Notes on a minibinder against a PIN domain-containing protein

The target was a PIN domain-containing protein from Coriobacteriia; the stretch used may be one domain of a longer chain.

Target sequence: MNRKLLLDTNILLDAAMEERPEWASASLLMDEFLYEGVTGYVSALSLKDIYYILTKYADEVAARQYILALMDLFEVIPVDGALCRIAALSNEPDFEDGVVRACAEGVPVSFIISRDASAFANSPIRRLSAREYLDLFCDVEEVELPE

Starting minibinder, 84 residues: DEEKKEIKKELRIFTRKSFKKKSSKDALISILKKLIEMLDPENEYKEEVENLLELVQDPDITDKEIFRYRIQLLWLRFKILRQQ

Folding the sequences together gives this model.
Amino acid sequence: MNRKLLLDTNILLDAAMEERPEWASASLLMDEFLYEGVTGYVSALSLKDIYYILTKYADEVAARQYILALMDLFEVIPVDGALCRIAALSNEPDFEDGVVRACAEGVPVSFIISRDASAFANSPIRRLSAREYLDLFCDVEEVELPE
Amino acid sequence: DEEKKEIKKELRIFTRKSFKKKSSKDALISILKKLIEMLDPENEYKEEVENLLELVQDPDITDKEIFRYRIQLLWLRFKILRQQ
């Protein structure tokens, strides 16, 4: 079965910035998209935030490098005026959550991957953290721990 | 293709074990060494993987360099796994 996952901006930043508490889980999740069985989606709006934050964290060249890698790995969902209107009218905690929800429902994806437990309660799309997703779907026998 | 599927599966398991138990630098080194072991000598990316391993093993490597090399490795793994 090919699961479709939308990753919010913070998951993508968690995977890039090892000081973040969720870095290990986000990095393991990112690695799943190199293999069959799962398709990852990101909002085009997330790429703008990633550029801004990673330019300050590292430099502009590294930020562009990460954006290009993400575009190779994920399906980038365009954010047009109609999607922005849906997001602005949504009952989500903020506008970006509204964009994430509208993107997720438009595909539709199987899950939204986000650390924000307070968002997406009224969406038919279930939210999981990166760790929750890995525990549910990636903790199979072939991931055996050696002695 | 069954051989390619088996190589991909072995690499996936090894990579997951590395991230669960190692620092970012140590995970990079382990994954790069595994890739070098598994790639055909004639693979077009083998030299780049070997060069990246040398860069990551620099004792003076900075956290910003580790970040850049991790991104480069992600992209390399994407290219290698999608080869036809």

The structures here, and every change in binding, are a computer model's predictions; none of them was measured.

The first mutant carried two mutations in helix 4, p.Gln72Leu and p.Arg77His, made in the starting design, which was the first working design. Gln72 had no lasting contact with the target. Arg77 formed a salt bridge with the target's Asp31 and lay against its Leu34. The double mutant is predicted to bind worse, so the working design stayed as it was. Leu72 still found nothing on the target, and His77 kept Leu34 but lost the salt bridge. The binder's Lys64 gained a salt bridge with the target's Asp59, evidently not enough to compensate. A likely reason is that histidine, mostly uncharged near neutral pH, is a weaker partner for an aspartate than arginine is, though the pair was not separated.

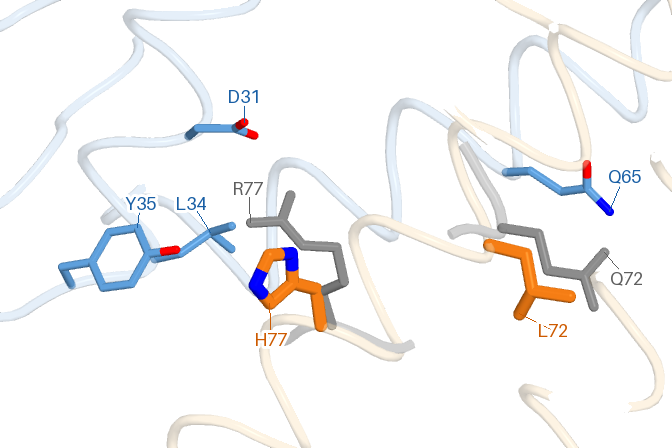
Close-up of p.Arg77His and p.Gln72Leu, with the old side chains in gray, the new ones in orange and the target's Asp31, Leu34, Tyr35 and Gln65 in blue. In every panel, a dashed line is a polar contact in that particular model; the text counts only contacts that most of the models share.

The next mutant combined p.Ile13Val in helix 1 with p.Lys21Asn in the loop that follows it. Ile13 rested on the target's Glu142, while Lys21 made no lasting contact. The model put this mutant level with the working design, which was kept. Val13 shifted its packing to the target's Val140 and Val143, and Asn21 remained free of the target. Isoleucine and valine are both branched and nonpolar, which may be why the exchange mattered so little.

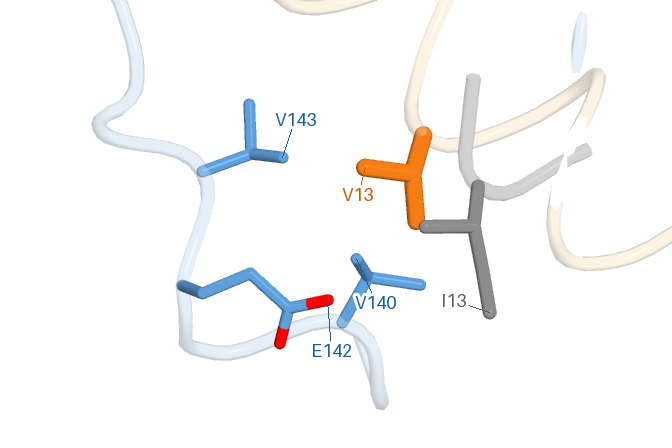
Close-up of p.Ile13Val with the target's Val140, Glu142 and Val143.

Three mutations came together in the next mutant: p.Phe19Tyr in helix 1, and p.Phe67Leu and p.Trp75Met in helix 4. Phe19 sat on the target's Trp23, Ser27 and Leu28. Phe67 packed against Ala16, Leu54 and Ala62, and Trp75 both hydrogen-bonded to and packed on Asp72. The triple mutant is predicted to stabilize the complex, and it became the working design. Tyr19 held the same three neighbours as before. Leu67 kept Ala16 and exchanged the other two for Tyr57, while Met75 gave up the hydrogen bond and covered Ala69 as well as Asp72. Perhaps nonpolar side chains without a ring serve well enough on this part of the target, but the gain belongs to the three together and cannot be assigned to any one.

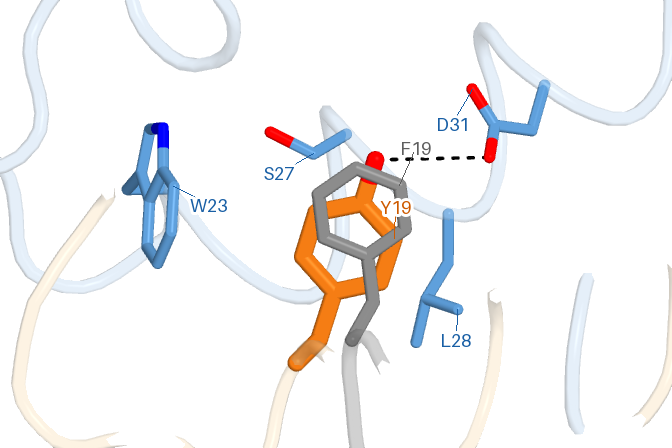
Close-up of p.Phe19Tyr with the target's Trp23, Ser27, Leu28 and Asp31.

Helix 1 was changed next, with p.Leu11His and p.Ile13Leu. In the new working design Leu11 only grazed the target's Tyr35, and Ile13 had no more than a marginal touch on Glu142. This mutant scores far below the working design and was dropped. His11 grazed Tyr35 just as leucine had, Leu13 lost its slight contact, and the binder's Lys8 no longer packed on Tyr35. Those losses look small beside so large a predicted drop. Putting a polar ring where a nonpolar chain had been may have disturbed the binder itself, but the two mutations were not tested apart.

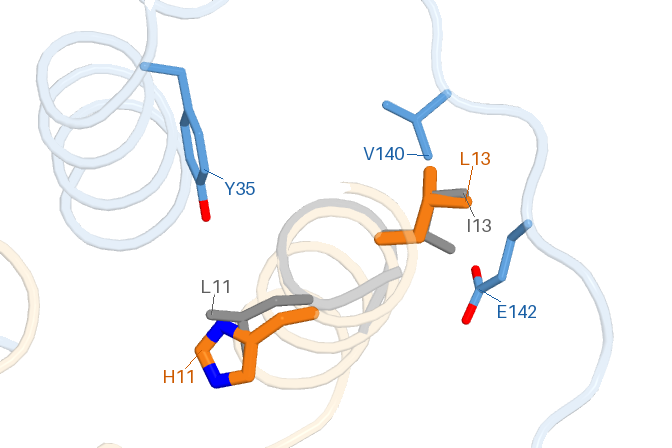
Close-up of p.Ile13Leu and p.Leu11His with the target's Tyr35, Val140 and Glu142.

The mutant after that had a single mutation, p.Phe78Ala, in helix 4. Phe78 packed on the target's Leu34 and Leu73. With alanine there, the modelled interface improves, and the mutant was taken forward as the working design. Ala78 itself made only faint contact with Leu34, Asp72 and Leu73. Around it, however, the binder's Leu74 now packed on Leu73, and its Arg82 formed a salt bridge with Asp72. The smaller side chain may have left room for these neighbours, whose contacts would then outweigh those of the lost ring.

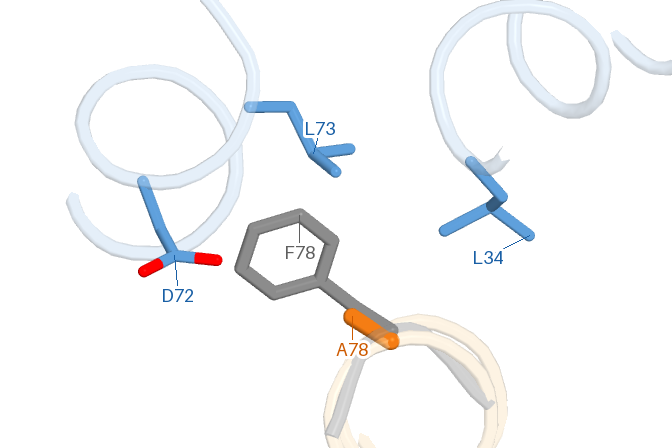
Close-up of p.Phe78Ala with the target's Leu34, Asp72 and Leu73.

Position 11 came up again in a mutant pairing p.Leu11Ala with p.Lys22Arg, the latter in the loop between helices 1 and 2. Leu11 still only skimmed Tyr35, and Lys22 had a similarly light touch on the target's Trp23. Together the mutations are predicted to destabilize the complex strongly, and the working design was retained. Yet Ala11 and Arg22 kept the same light touches as the residues they replaced, so the contacts do not explain the fall. The loss of nonpolar bulk at position 11 is one candidate.

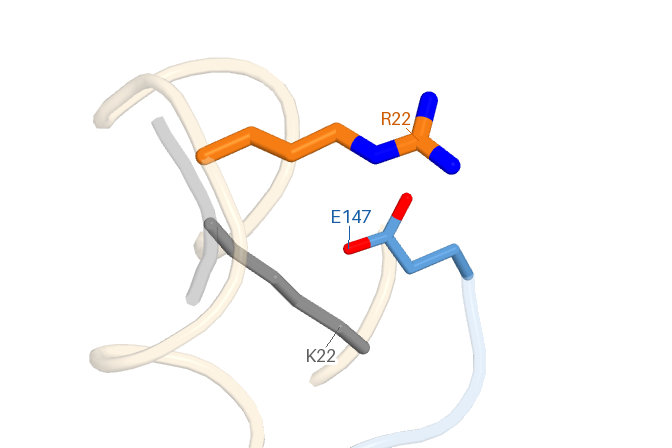
Close-up of p.Lys22Arg with the target's Glu147.

The next mutant tested p.Arg12Leu in helix 1 on its own. Arg12 formed a salt bridge with the target's Glu32 and packed on Tyr35. Leucine there is predicted to bind worse, and it was not kept. Leu12 still covered Tyr35 but had no charge to offer Glu32. The binder's Arg68 gained a contact with Gln65, apparently without making up the difference.

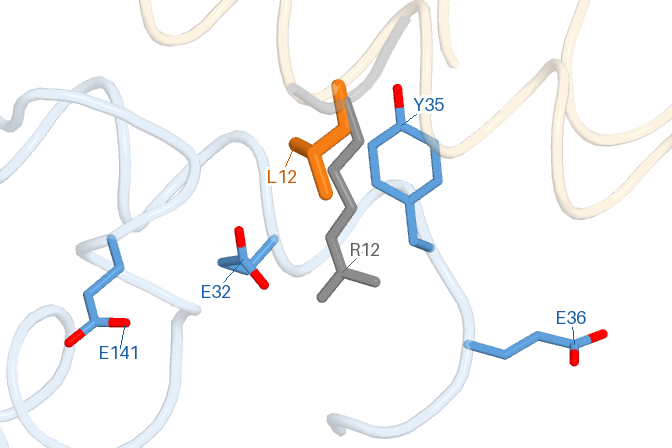
Close-up of p.Arg12Leu with the target's Glu32, Tyr35, Glu36 and Glu141.

The same arginine, with the same two contacts, was then replaced by a small polar residue in p.Arg12Ser. The predicted loss was large this time, and the working design again stood. Ser12 had no salt bridge and merely brushed Tyr35, while the binder's Arg68 lost its packing on Val61. Serine is uncharged and short, so it probably replaced neither the charge nor the reach of arginine.

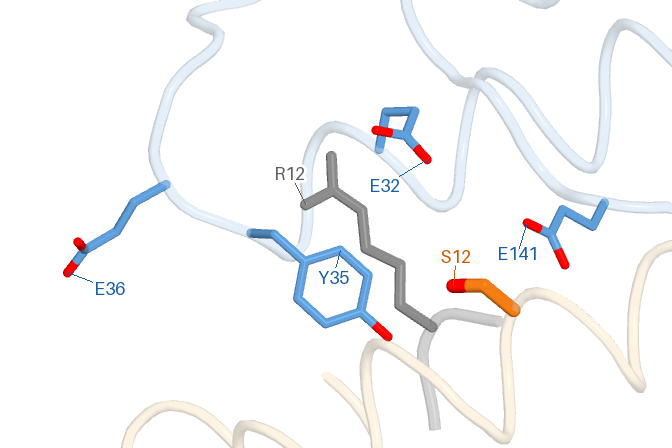
Close-up of p.Arg12Ser with the target's Glu32, Tyr35, Glu36 and Glu141.

One turn along helix 1, the next mutant carried p.Arg16Lys. Arg16 packed on the target's Leu28 and formed salt bridges with Asp139 and Glu142. The mutant came out about even with the working design, which was left unchanged. Lys16 stayed on Leu28 and paired with Glu32 instead of the other two acids. Both side chains are long and positively charged, and with several acidic residues in reach, that may be what counts here.

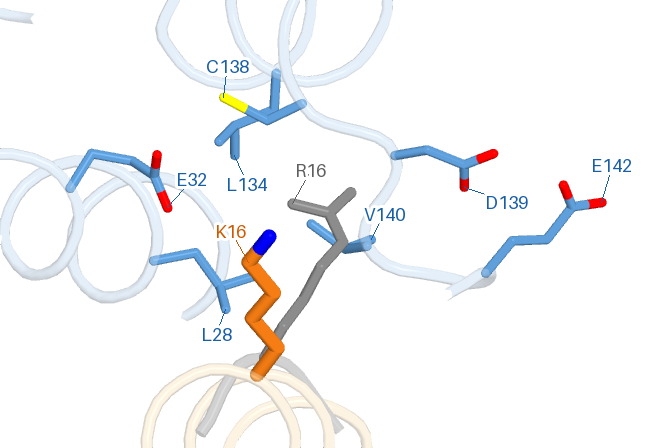
Close-up of p.Arg16Lys with the target's Leu28, Glu32, Leu134, Cys138, Asp139, Val140 and Glu142.

Beside it, p.Thr15Lys was tested alone. Thr15 only glanced against the target's Leu28 and Asp31. The lysine mutant scores far below the working design and was rejected. In the model, though, Lys15 packed on both residues and formed a salt bridge with Asp31. The binder's Arg16 also gained a side-chain hydrogen bond to the backbone of Cys138, and Tyr19 a contact with Ala24. On contacts alone this should have looked better, so they do not account for the result.

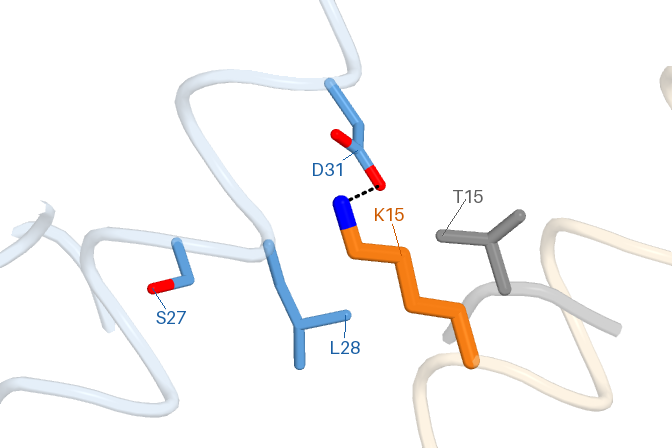
Close-up of p.Thr15Lys with the target's Ser27, Leu28 and Asp31.

Another mutant returned to position 12 with p.Arg12Val, again giving up an arginine that bridged to Glu32 and packed on Tyr35. It is predicted to bind worse than the working design, which was kept. Val12 still packed on Tyr35, but the salt bridge was gone. Two contacts appeared elsewhere, the binder's Lys17 on Val143 and a hydrogen bond from Arg77 to Tyr35. As with leucine, a nonpolar side chain seems to have kept the tyrosine contact without replacing the charge.

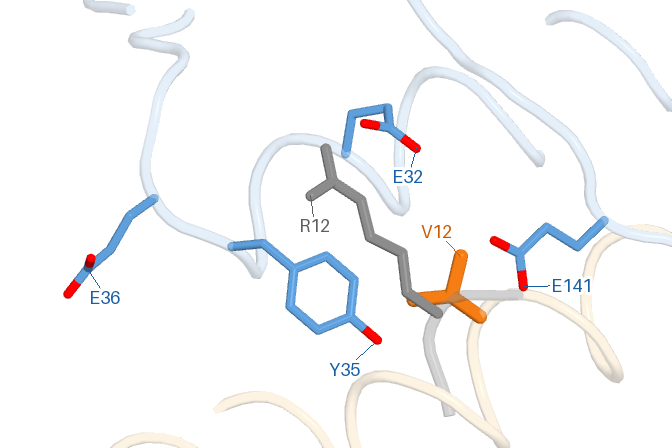
Close-up of p.Arg12Val with the target's Glu32, Tyr35, Glu36 and Glu141.

The following mutant changed three residues at and beside the first loop: p.Lys20Gly, p.Ser23Asn and p.Ser24Met. Lys20 had no lasting contact, and Ser23 lightly touched the target's Glu18 and Trp23. Ser24, at the start of helix 2, packed on those same two residues and hydrogen-bonded to Glu18 through both its backbone and its side chain. The modelled interface deteriorates, and the mutant was set aside. Gly20 came near Pro146, and Asn23 behaved as serine had. Met24 kept the packing and the backbone hydrogen bond but not the side-chain one, as expected of a nonpolar residue. That loss may have contributed, though three mutations were made at once.

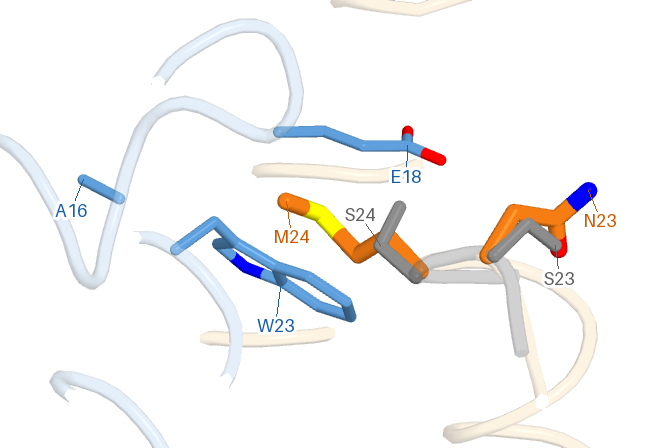
Close-up of p.Ser24Met and p.Ser23Asn with the target's Ala16, Glu18 and Trp23.

Near the start of helix 4, a mutant joined p.Asp63Lys to p.Lys64Ser. Asp63 had no lasting contact with the target. Lys64 packed on the target's Ala58 and made a side-chain hydrogen bond to its backbone. The pair scores above the working design and replaced it. Lys63 now packed on Tyr57, and Ser64 preserved both contacts with Ala58. The binder's Leu67 also gained Ala62, and its Arg68 gained Gln65. Serine can hydrogen-bond as lysine can, which may be why that exchange cost nothing visible; how the gain divides between the two mutations is unknown.

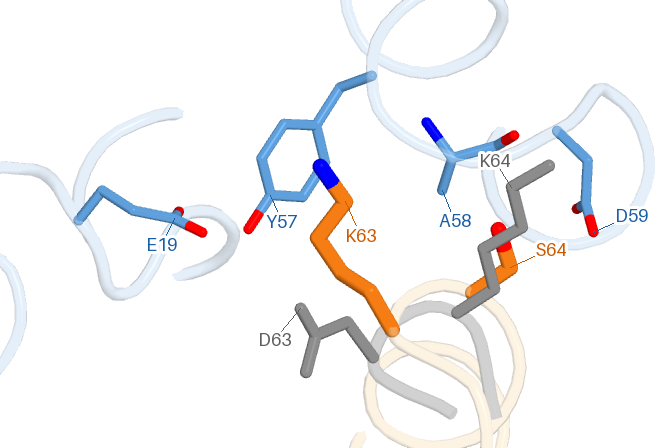
Close-up of p.Lys64Ser and p.Asp63Lys with the target's Glu19, Tyr57, Ala58 and Asp59.

Two helix 1 mutations followed, p.Leu11Gln and p.Lys17Arg. Leu11 skimmed Tyr35 as before, and Lys17 barely reached Val143. The mutant is predicted to bind worse, and the working design held. Gln11 touched Tyr35 as lightly as leucine had, and Arg17 moved its faint contact to Leu145. The binder's Arg82 gained a hydrogen bond to the backbone of Asp72, while Leu67 lost Tyr57. A polar residue in place of a nonpolar one at position 11 is a possible cause, but the second mutation leaves this open.

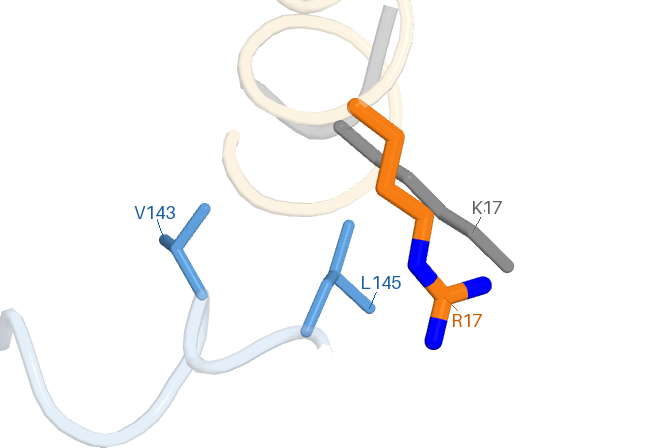
Close-up of p.Lys17Arg with the target's Val143 and Leu145.

The next mutant paired p.Lys20Gly with p.Ile71Thr in helix 4. Lys20 had a slight contact with the target's Glu144, and Ile71 packed on Gln65 and Tyr66. The prediction was essentially unchanged, and the mutant was not adopted. Gly20 lost its contact, and Thr71 kept only Gln65. Elsewhere, Tyr19 gained packing on Ala24 and Asp31 and a hydrogen bond to Asp31, while Ser24 lost its side-chain hydrogen bond to Glu18, Leu67 lost Tyr57 and Arg70 lost Trp23. These gains and losses may roughly cancel.

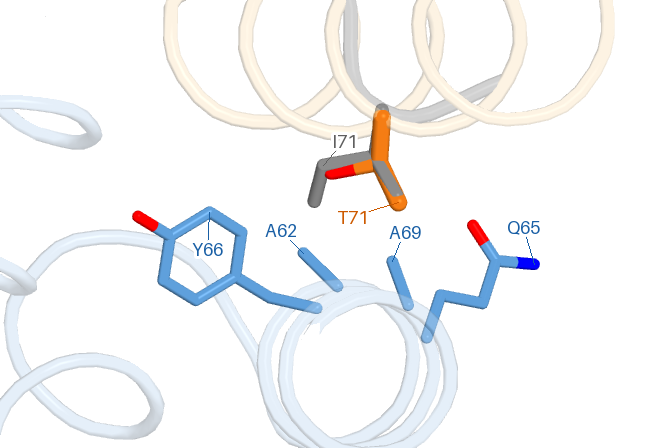
Close-up of p.Ile71Thr with the target's Ala62, Gln65, Tyr66 and Ala69.

The last mutant combined p.Lys8Ala in helix 1 with p.Lys63Pro in helix 4. Lys8 packed on the target's Tyr35, and Lys63 on its Tyr57. It too is predicted to bind about as well as the working design, and it was not carried forward. Ala8 still packed on Tyr35, whereas Pro63 made no lasting contact. The Tyr57 contact from position 63 therefore seems dispensable, at least in this pairing.

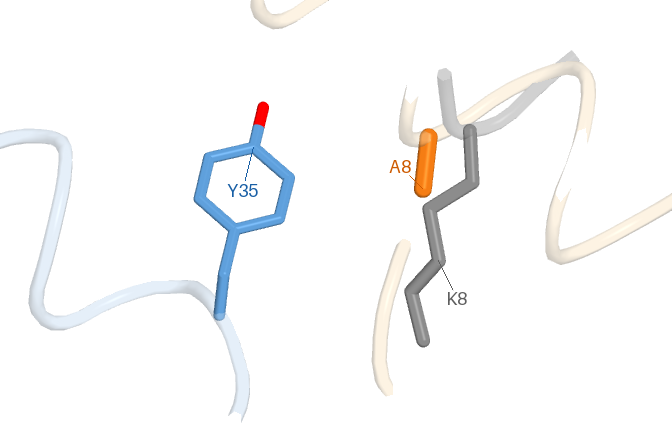
Close-up of p.Lys8Ala with the target's Tyr35.

The best design overall was thus the one that gained p.Asp63Lys and p.Lys64Ser on top of p.Phe19Tyr, p.Phe67Leu, p.Trp75Met and p.Phe78Ala. It is predicted to bind far better than the starting design.

Final minibinder: DEEKKEIKKELRIFTRKSYKKKSSKDALISILKKLIEMLDPENEYKEEVENLLELVQDPDITKSEILRYRIQLLMLRAKILRQQ

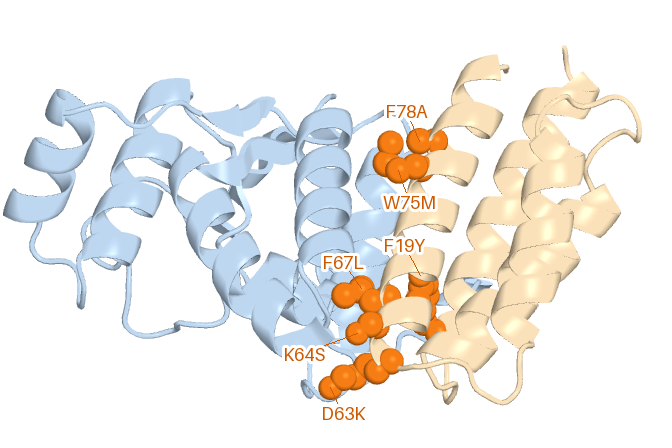
The whole final complex, with the target in pale blue, the binder in pale orange and the side chains that differ from the start shown as orange spheres.

The predictions favor a binder that sets positive charge against this target's acidic residues. The clearest case is position 12, where arginine meets Glu32 and Tyr35: leucine, valine and serine were all predicted to be worse, serine most of all. Position 16 accepts arginine or lysine. Arginine at 77, facing Asp31, also looks worth keeping, though histidine was tried only alongside another mutation. More charge is not always better, since lysine at 15 was strongly disfavored despite its new salt bridge.

On helix 4, the predictions favor leucine at 67, methionine at 75 and alanine at 78 over the original large aromatics. Only the alanine was tested alone; the other two arrived together with tyrosine at 19, which kept its place on Trp23, Ser27 and Leu28. Serine at 64 can hold Ala58, and position 71 seems to tolerate isoleucine or threonine. Position 63 seems to tolerate lysine or proline.

Leucine at 11 is best left alone: histidine, alanine and glutamine all came out worse, although each had a companion mutation and the contacts hardly changed. Serine at 24 is a sensible default beside Glu18, but its side-chain hydrogen bond was once lost without a predicted penalty, so its value remains uncertain.